# Nanobody mutations at a helical surface of a ribbon-helix-helix protein

The target is a ribbon-helix-helix domain-containing protein from Hyphomicrobiales, and the sequence used may represent only one of its domains. The site is almost entirely helical, combining hydrophobic side chains with acidic residues and histidines.

Target sequence: MCRMFAHQPQSNYDSETRSIRLAGHSTSIRLENVFWTILEEMAAREGLSVGKFVTKLHDEVLEHHGELSNIASLLRCSCVIYVSNAGLDRNLTAPALIAAE

The binder is a 124-residue nanobody (VHH), numbered sequentially along its chain rather than by an antibody convention.

Starting sequence: EVQLVESGGGLVRAGGSLRLSCAASLRILKYLVIASGWFRQDPGKEREFVAAISSGDGSTSYPDSVKGRFTISKDNARNAVYLQMNNLKPEDTAVYYCAVRLFFLAPRGEFAYWGQGTQVTVSS

Modelled complex:
């Protein structure tokens, strides 16, 4: 797990914008590519597309909090929580996480 | 929808052990959990902090009254949190509650989504 790859052909720091349906509306969400990669892994664990995963997370936050100010920030934070937990609970030889570096 | 259910309480003699479990049904909100915790309450009193575990680094926190006797742990695969209680004393008698702290963009995240509790009774 502790392997860090700083040499990437395509920088994970480049941003990508994706259109996601939130509350019945198409919403443009811009995140650094590394977060899209982590979100895709999270979504796959739930058997969802990234779009549906983001939609469900958004809807559940609204249901229990009543409002949501910044979806991009929420998504980045969820990725940080996920990676932190994965580092504690996963086998250190998990190839998907190593490959994303 | 969101539900936490405590189990594993019961009657035990002083010096004994119990293991409490907290089963969480959080759906996708589980990806926003930053800490899980245990609290206890006597009738007519405020809830007392017992243990917490961080989702990030897995660090734990305990008050002096239980340190060394109680251990919080989690099993992410089962979405479960546990409290191992050893060397129980009559003073540990209470209803025990689990809760989680969720990350929201609001600045003050508190423990929330309390279960209904499980009774622990420690007899002399």
């Amino acid at each position: 797990m502790c392997r860090m790859f700083a040499h990437q052909p395509q920088s994970n720091y480049d941003s990508e914008t994706r259109s996601i349906r939130l509350a019945g509306h198409s919403t443009s969400i811009r995140l650094e590519n590394v977060f899209w990669t982590i979100l895709e892994e999270m979504a796959a664990r739930e058997g969802l597309s990234v779009g549906k995963f983001v939609t469900k997370l958004h809807d559940e936050v609204l249901e229990h909090h009543g409002e949501l100010s910044n979806i991009a920030s929420l998504l980045r934070c969820s990725c940080v929580i996920y990676v932190s937990n994965a580092g504690l609970d996963r086998n250190l030889t998990a190839p998907a996480l190593i490959a994303a570096e | 929808e969101v539900q936490l259910v405590e189990s594993g309480g019961g009657l035990v003699r002083a010096g004994g052990s119990l293991r409490l479990s907290c089963a969480a049904s959080l759906r996708i909100l589980k990806y926003l959990v930053i800490a899980s915790g245990w609290f206890r309450q006597d009738p007519g009193k405020e809830r007392e902090f017992v243990a917490a575990i961080s989702s990030g680094d897995g660090s734990t926190s305990y008050p002096d009254s239980v340190k060394g006797r109680f251990t919080i742990s989690k099993d992410n695969a089962r979405n479960a949190v546990y409290l191992q209680m050893n060397n129980l004393k009559p003073e540990d008698t209470a209803v025990y509650y689990c809760a989680v702290r969720l990350f929201f963009l609001a600045p003050r995240g508190e423990f929330a989504y309390w279960g209904q509790g499980t009774q622990v009774t420690v007899s002399s």

All structures and changes in binding described here are computed, not measured. Each design is built from, and compared with, the best one so far, called the baseline. Mutations are always in the binder.

## The E60–H64 face and the CDR2 rim

The first design carries L29N in CDR1. The original leucine lies against target E60, V61 and H64, and its backbone forms a hydrogen bond to E60. Predicted binding is far weaker, and the mutation is discarded. No reliable pose emerges, possibly because a polar amide is a poor substitute for a leucine covering the nonpolar V61.

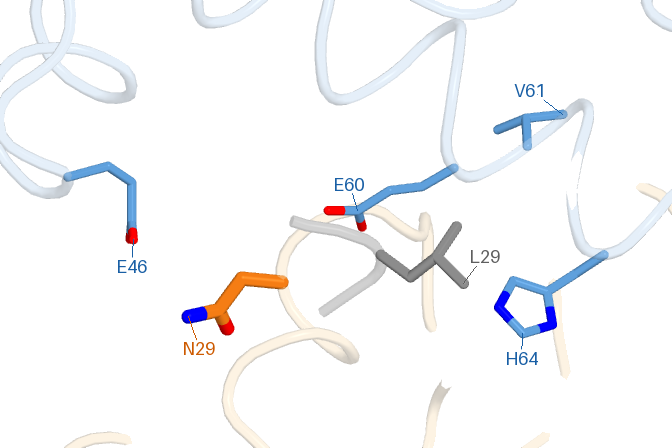
L29N overlaid on the baseline pose near target E60, V61 and H64, with the old side chain in gray, the new one in orange and target residues in blue. These views use one predicted model apiece and draw its polar contacts as dashes; the description keeps to bonds found in a majority of the models.

S55H replaces a CDR2 serine that only grazes target I81, S84, N85 and L88. The modelled interface is essentially unchanged, so serine stays. Histidine merely brushes N85, which suggests that this rim position has room for a larger side chain but makes little use of it.

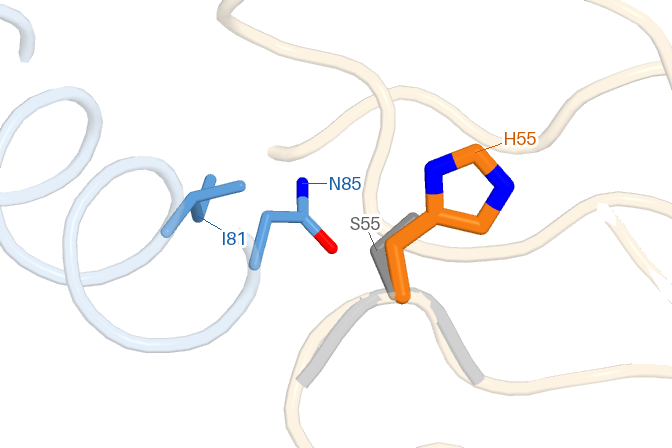
S55H beside target I81 and N85.

I28M alters a CDR1 residue nestled among target E46, F53, K56, L57 and E60, with a backbone hydrogen bond to E60. This design outperforms the baseline in silico and replaces it. Methionine keeps the same partners and the hydrogen bond, while neighbouring binder L29 loses its own backbone bond to E60, so the contacts alone do not explain the gain. A flexible, unbranched hydrophobic chain may fit better between F53, L57 and the aliphatic parts of the charged residues.

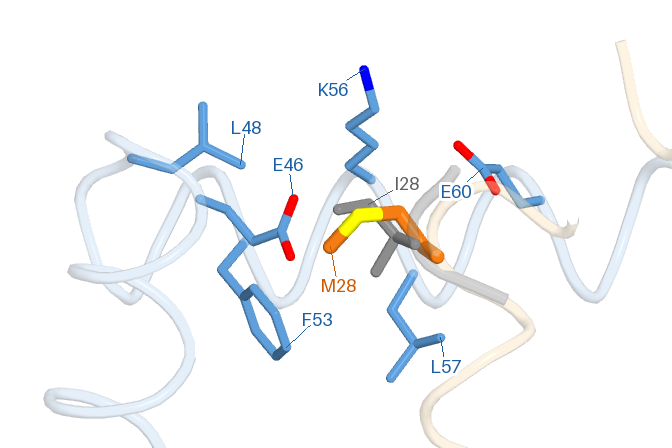
I28M among target E46, L48, F53, K56, L57 and E60.

In CDR3, Y113P removes a tyrosine that makes only glancing contact with target H64 in the current baseline. Predicted binding is about the same, and the mutation is not kept. Proline packs against H64, as binder L102 and F104 now do, while framework V2 loses that contact. H64 can apparently be covered in several ways to similar effect.

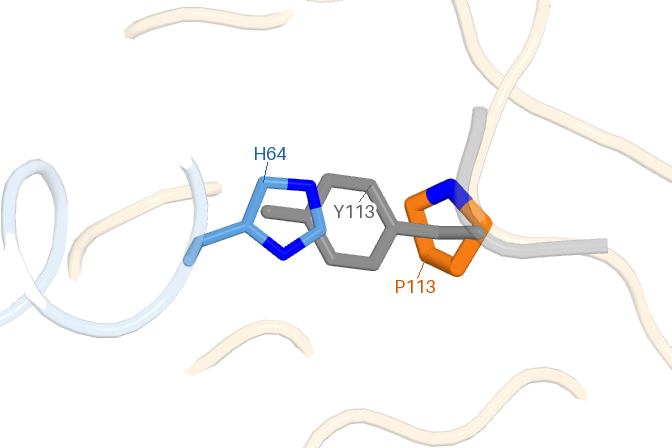
Y113P next to target H64.

## The central stretch of CDR1

Y31V replaces a tyrosine that rests on target M42, E46, F53 and Y82 and hydrogen-bonds to E46. The modelled interface deteriorates sharply, and tyrosine is retained. Valine reaches the same residues and bonds to E46 through its backbone, but the nanobody adopts a different pose. The large ring probably fills this partly aromatic pocket in a way that a short side chain cannot.

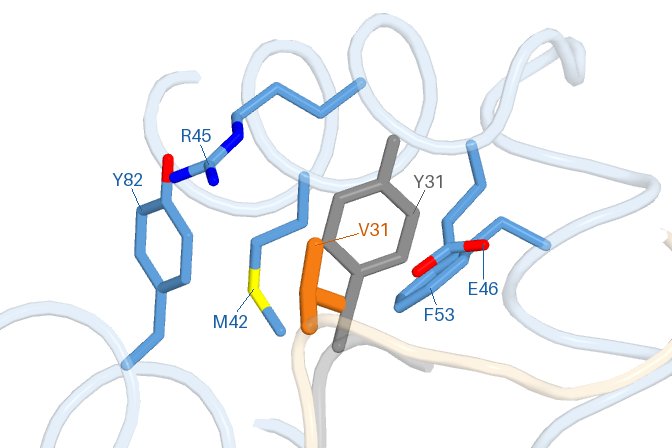
Y31V near target M42, R45, E46, F53 and Y82, with the baseline binder overlaid on the variant's pose.

At the next position, L32I exchanges a leucine packed against target L57 and L74 for its isomer. The design underperforms badly in silico and is set aside. It yields no dependable pose. Because size and hydrophobicity are preserved, shape is the likely issue: isoleucine branches closer to the backbone, which could disturb either the fit or the loop conformation.

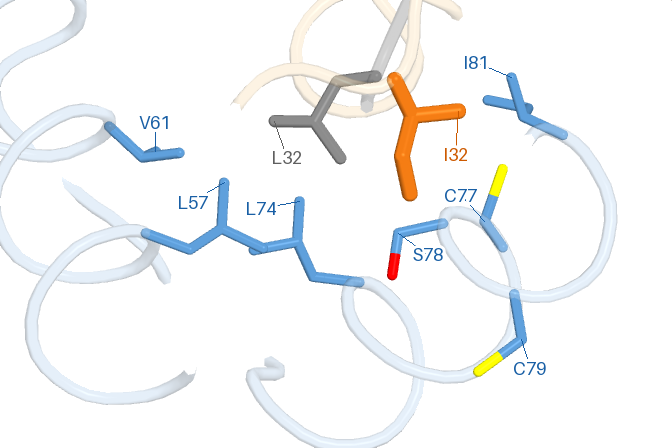
L32I overlaid on the baseline pose near target L57, V61, L74, S78 and I81.

L29V revisits the leucine that spans target E60, V61 and H64. Predicted binding is weaker, so leucine remains. Valine packs on E60 and regains the backbone hydrogen bond to it, but no longer reaches V61 or H64. Together with the larger loss from asparagine, this suggests that the position needs both nonpolar character and sufficient length.

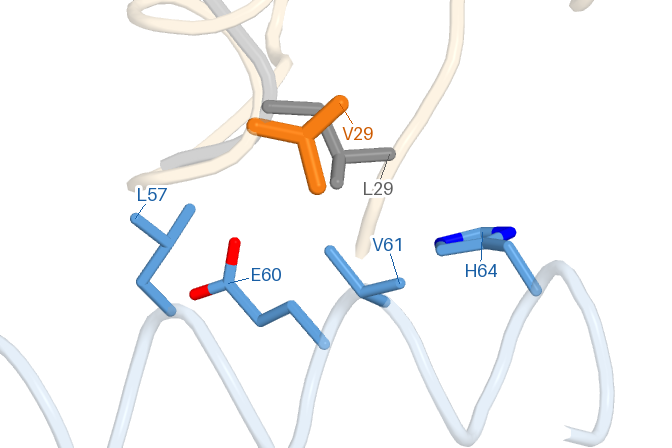
L29V beside target L57, E60, V61 and H64.

The next design combines M28K with S55G. The methionine sits among target E46, F53, K56, L57 and E60, whereas the serine lightly touches S84 and N85. The design falls far below the baseline in silico, and neither mutation is kept. No pose can be assigned with confidence. A charge placed against F53 and L57, close to target K56, is a plausible cause, although the glycine may also contribute.

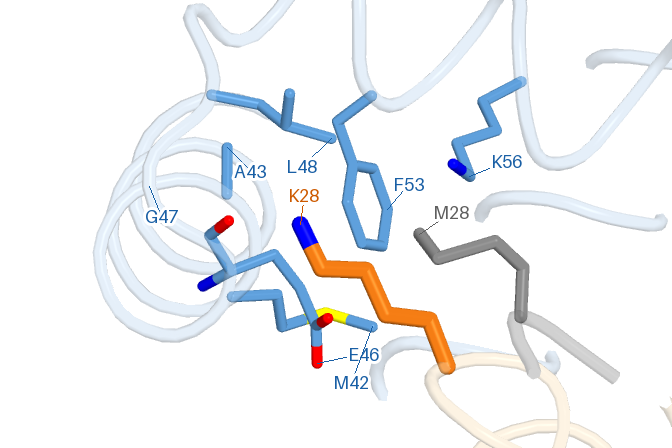
M28K overlaid on the baseline pose near target M42, E46, L48, F53 and K56.

## The L74–I81 helix and the loops around it

F103V shortens a CDR3 phenylalanine that lies on target L74 and C77. The modelled interface improves, and this design becomes the baseline. Valine keeps the contact with C77 and gives up L74. That loss does not itself account for a gain, but a compact hydrophobic side chain may sit against the helix more easily than a bulky ring.

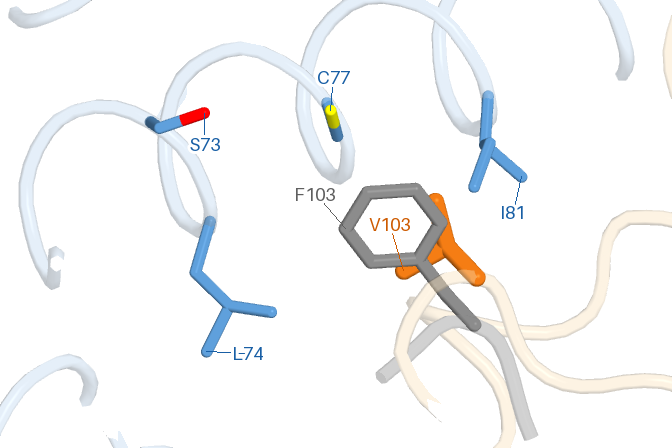
F103V beside target S73, L74, C77 and I81.

L26T and V103A are then introduced together. The CDR1 leucine has only marginal contact with target E60, and the valine packs on C77. Predicted binding is much weaker, and both mutations are dropped. Threonine remains marginal at E60, while alanine loses C77 and just grazes I81. Binder F104 gains contact with L74 and binder L29 regains its backbone bond to E60, without offsetting the loss. Alanine may be too small where valine suffices, but an effect of L26T on CDR1 cannot be excluded.

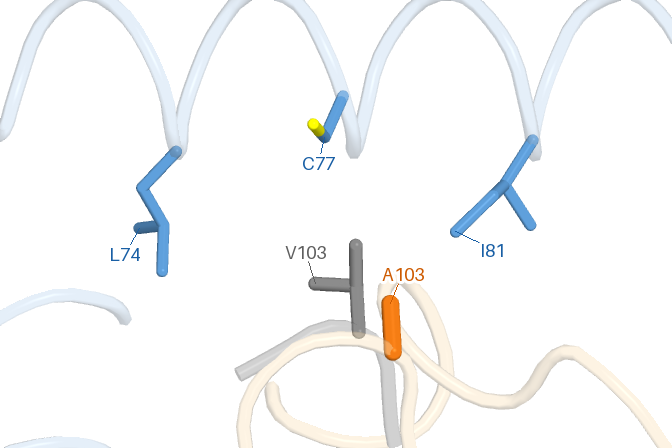
V103A near target L74, C77 and I81.

Another design pairs G56M in CDR2 with Y113L in CDR3. The glycine skims target S84 and L88, and the tyrosine rests on H64. This combination outperforms the baseline in silico, and both mutations are carried forward. Methionine packs against target I81, leucine keeps only slight contact with H64, and binder F104 settles on L74. Added hydrophobic coverage of the helix is a reasonable explanation, although the two mutations are not tested separately.

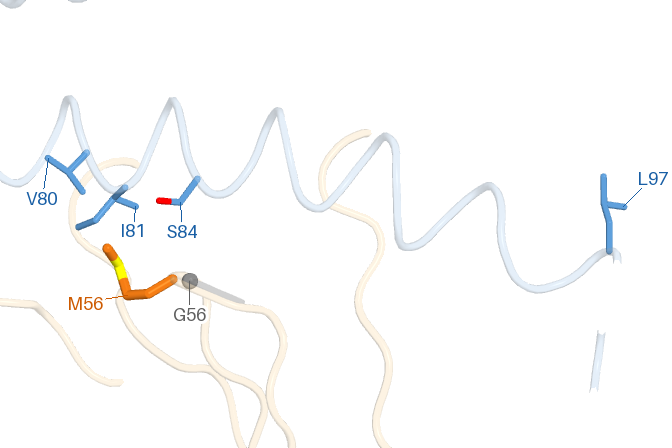
G56M near target V80, I81, S84 and L97.

Y31P is combined with F104K. The tyrosine occupies the pocket formed by target M42, E46, F53 and Y82, and the phenylalanine contacts L74. The design underperforms by a wide margin in silico and is not retained. Its pose is unresolved. Proline removes the ring and constrains the backbone, while lysine brings charge to a hydrophobic contact. The earlier Y31V result suggests that losing the tyrosine could be enough, though either mutation may be harmful.

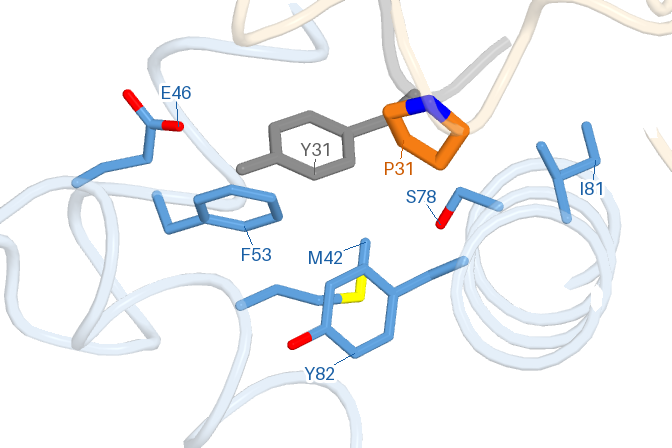
Y31P overlaid on the baseline pose near target M42, E46, F53, S78, I81 and Y82.

## The flanks of CDR1 and neighbouring contacts

R27I replaces a CDR1 arginine that lies along target E60 and forms salt bridges with E60 and E63. The modelled interface deteriorates, so arginine stays. Isoleucine hardly reaches E60, and binder L105 loses its contact with target H65, although binder L29 recovers its backbone bond to E60. The loss of charge pairing with this acidic patch is the likeliest cause.

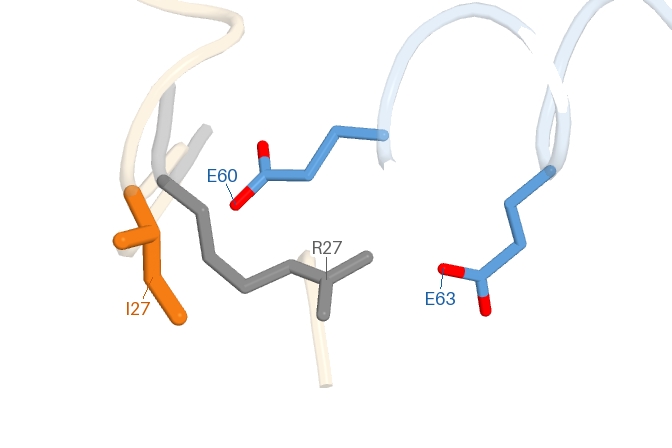
R27I beside target E60 and E63.

V33A trims a CDR1 valine that has only a faint contact with target I81. Predicted binding is far weaker, and the mutation is rejected. Alanine touches I81 just as lightly, but the loop's other contacts change. Binder R27 leaves E60 and E63 to pair with target E46, and binder L26 moves onto E60. Valine therefore seems to act indirectly, by supporting the conformation of CDR1.

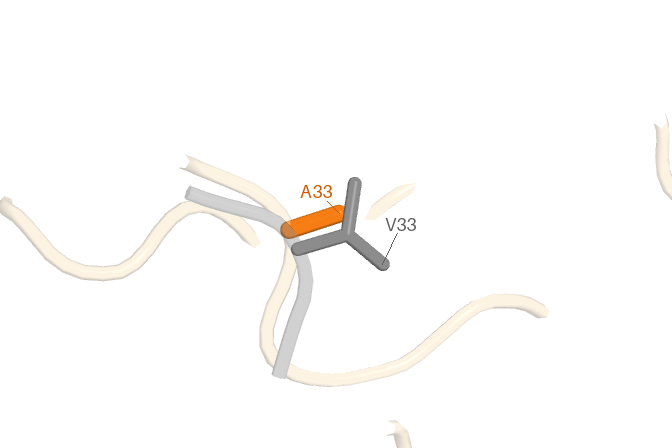
V33A, with no target residue close enough to be drawn.

L32H puts an imidazole in place of the leucine that contacts target L57, L74 and S78. The result is a large drop in predicted binding, and leucine is kept. As with isoleucine, no trustworthy pose is found. A flat, polar ring is probably ill suited to this mostly nonpolar pocket, and the two results together point to a need for leucine's particular shape.

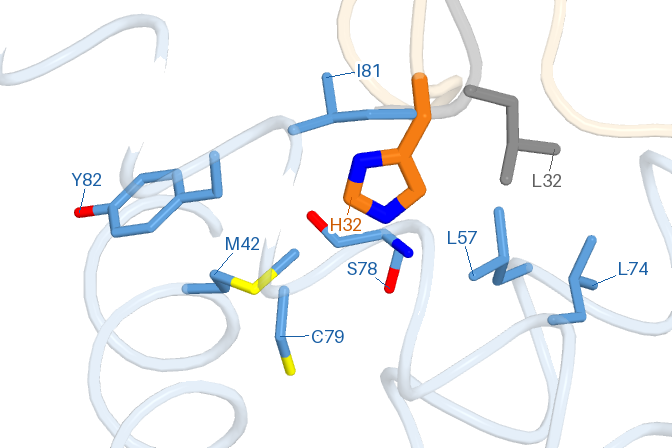
L32H overlaid on the baseline pose near target M42, L57, L74, S78, I81 and Y82.

D57G removes a CDR2 aspartate at the fringe of the site, in slight contact with target L88. The design performs on a par with the baseline in silico and is not adopted. The backbones of the new glycine and binder S55 both hydrogen-bond to target S84, and binder M56 packs against it. These additions bring no clear benefit, perhaps because exposed hydrogen bonds largely replace bonds to water.

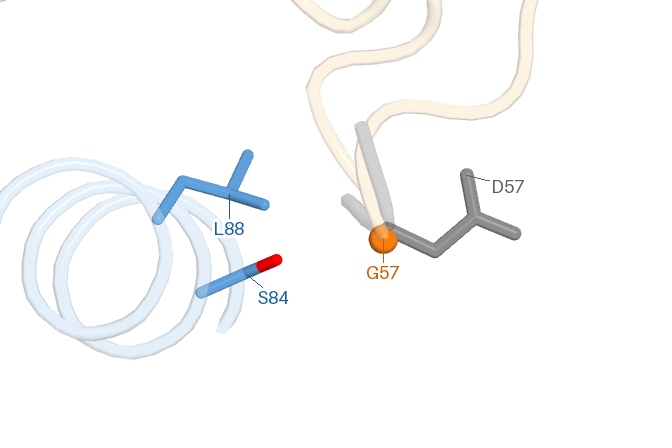
D57G beside target S84 and L88.

I34R and F104Y are tested together, replacing a CDR1 isoleucine on target I81 and the CDR3 phenylalanine on L74. The modelled interface deteriorates severely, and the baseline stands. The pose shifts, and neither new residue holds a stable contact with the target. Binder M56 loses I81, and framework N76 loses its contacts with target N85 and D89. Both mutations add polarity at hydrophobic contacts, which may explain the result, but their effects cannot be separated.

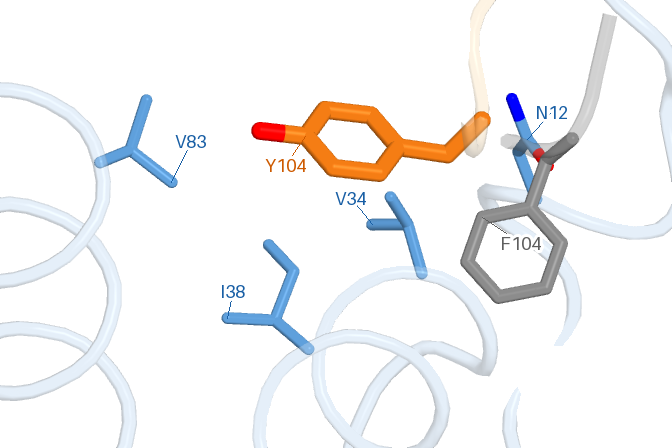
F104Y near target N12, V34, I38 and V83, with the baseline binder overlaid on the variant's pose.

## The resulting interface

The best design carries I28M, G56M, F103V and Y113L. Its predicted binding is far stronger than that of the starting nanobody, and its interface is modelled with confidence.

Final sequence: EVQLVESGGGLVRAGGSLRLSCAASLRMLKYLVIASGWFRQDPGKEREFVAAISSMDGSTSYPDSVKGRFTISKDNARNAVYLQMNNLKPEDTAVYYCAVRLVFLAPRGEFALWGQGTQVTVSS

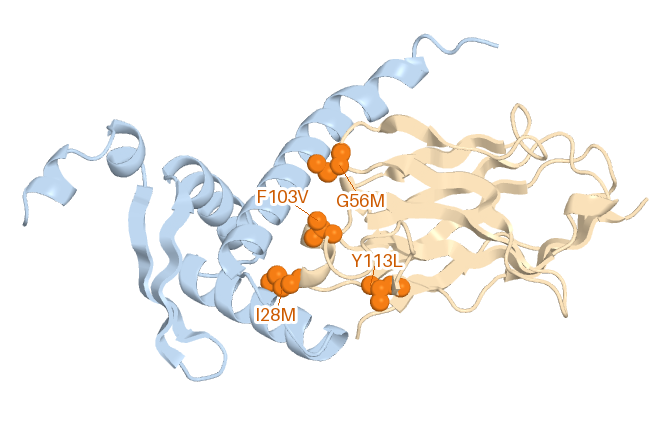
The final complex, with the target in pale blue, the binder in pale orange and the side chains that differ from the start as orange spheres.

The predictions favor a binder whose CDR1 carries most of the interface. Binder position 28 does best with methionine against target F53 and L57, and position 29 with a leucine long enough to reach V61 and H64. Position 31 favors a tyrosine that fills the M42/F53/Y82 pocket and bonds to E46, while position 32 favors leucine against L57 and L74. Positive charge suits the acidic border, where binder R27 pairs with target E60 and E63, and binder K30, which is not varied, pairs with E46.

Along the target's L74–I81 helix, the models favor nonpolar coverage, with a compact valine at binder position 103. Binder I34, M56 and F104 also pack on this helix, though their individual contributions are not isolated. Binder positions 55, 57 and 113 appear more tolerant.

The predictions argue against polar or charged side chains at the hydrophobic contacts, shorter residues at binder positions 29 and 31, and even an isomeric swap at 32. They also disfavor removing the charge of binder R27 or trimming binder V33, which appears to support the loop while making almost no contact with the target.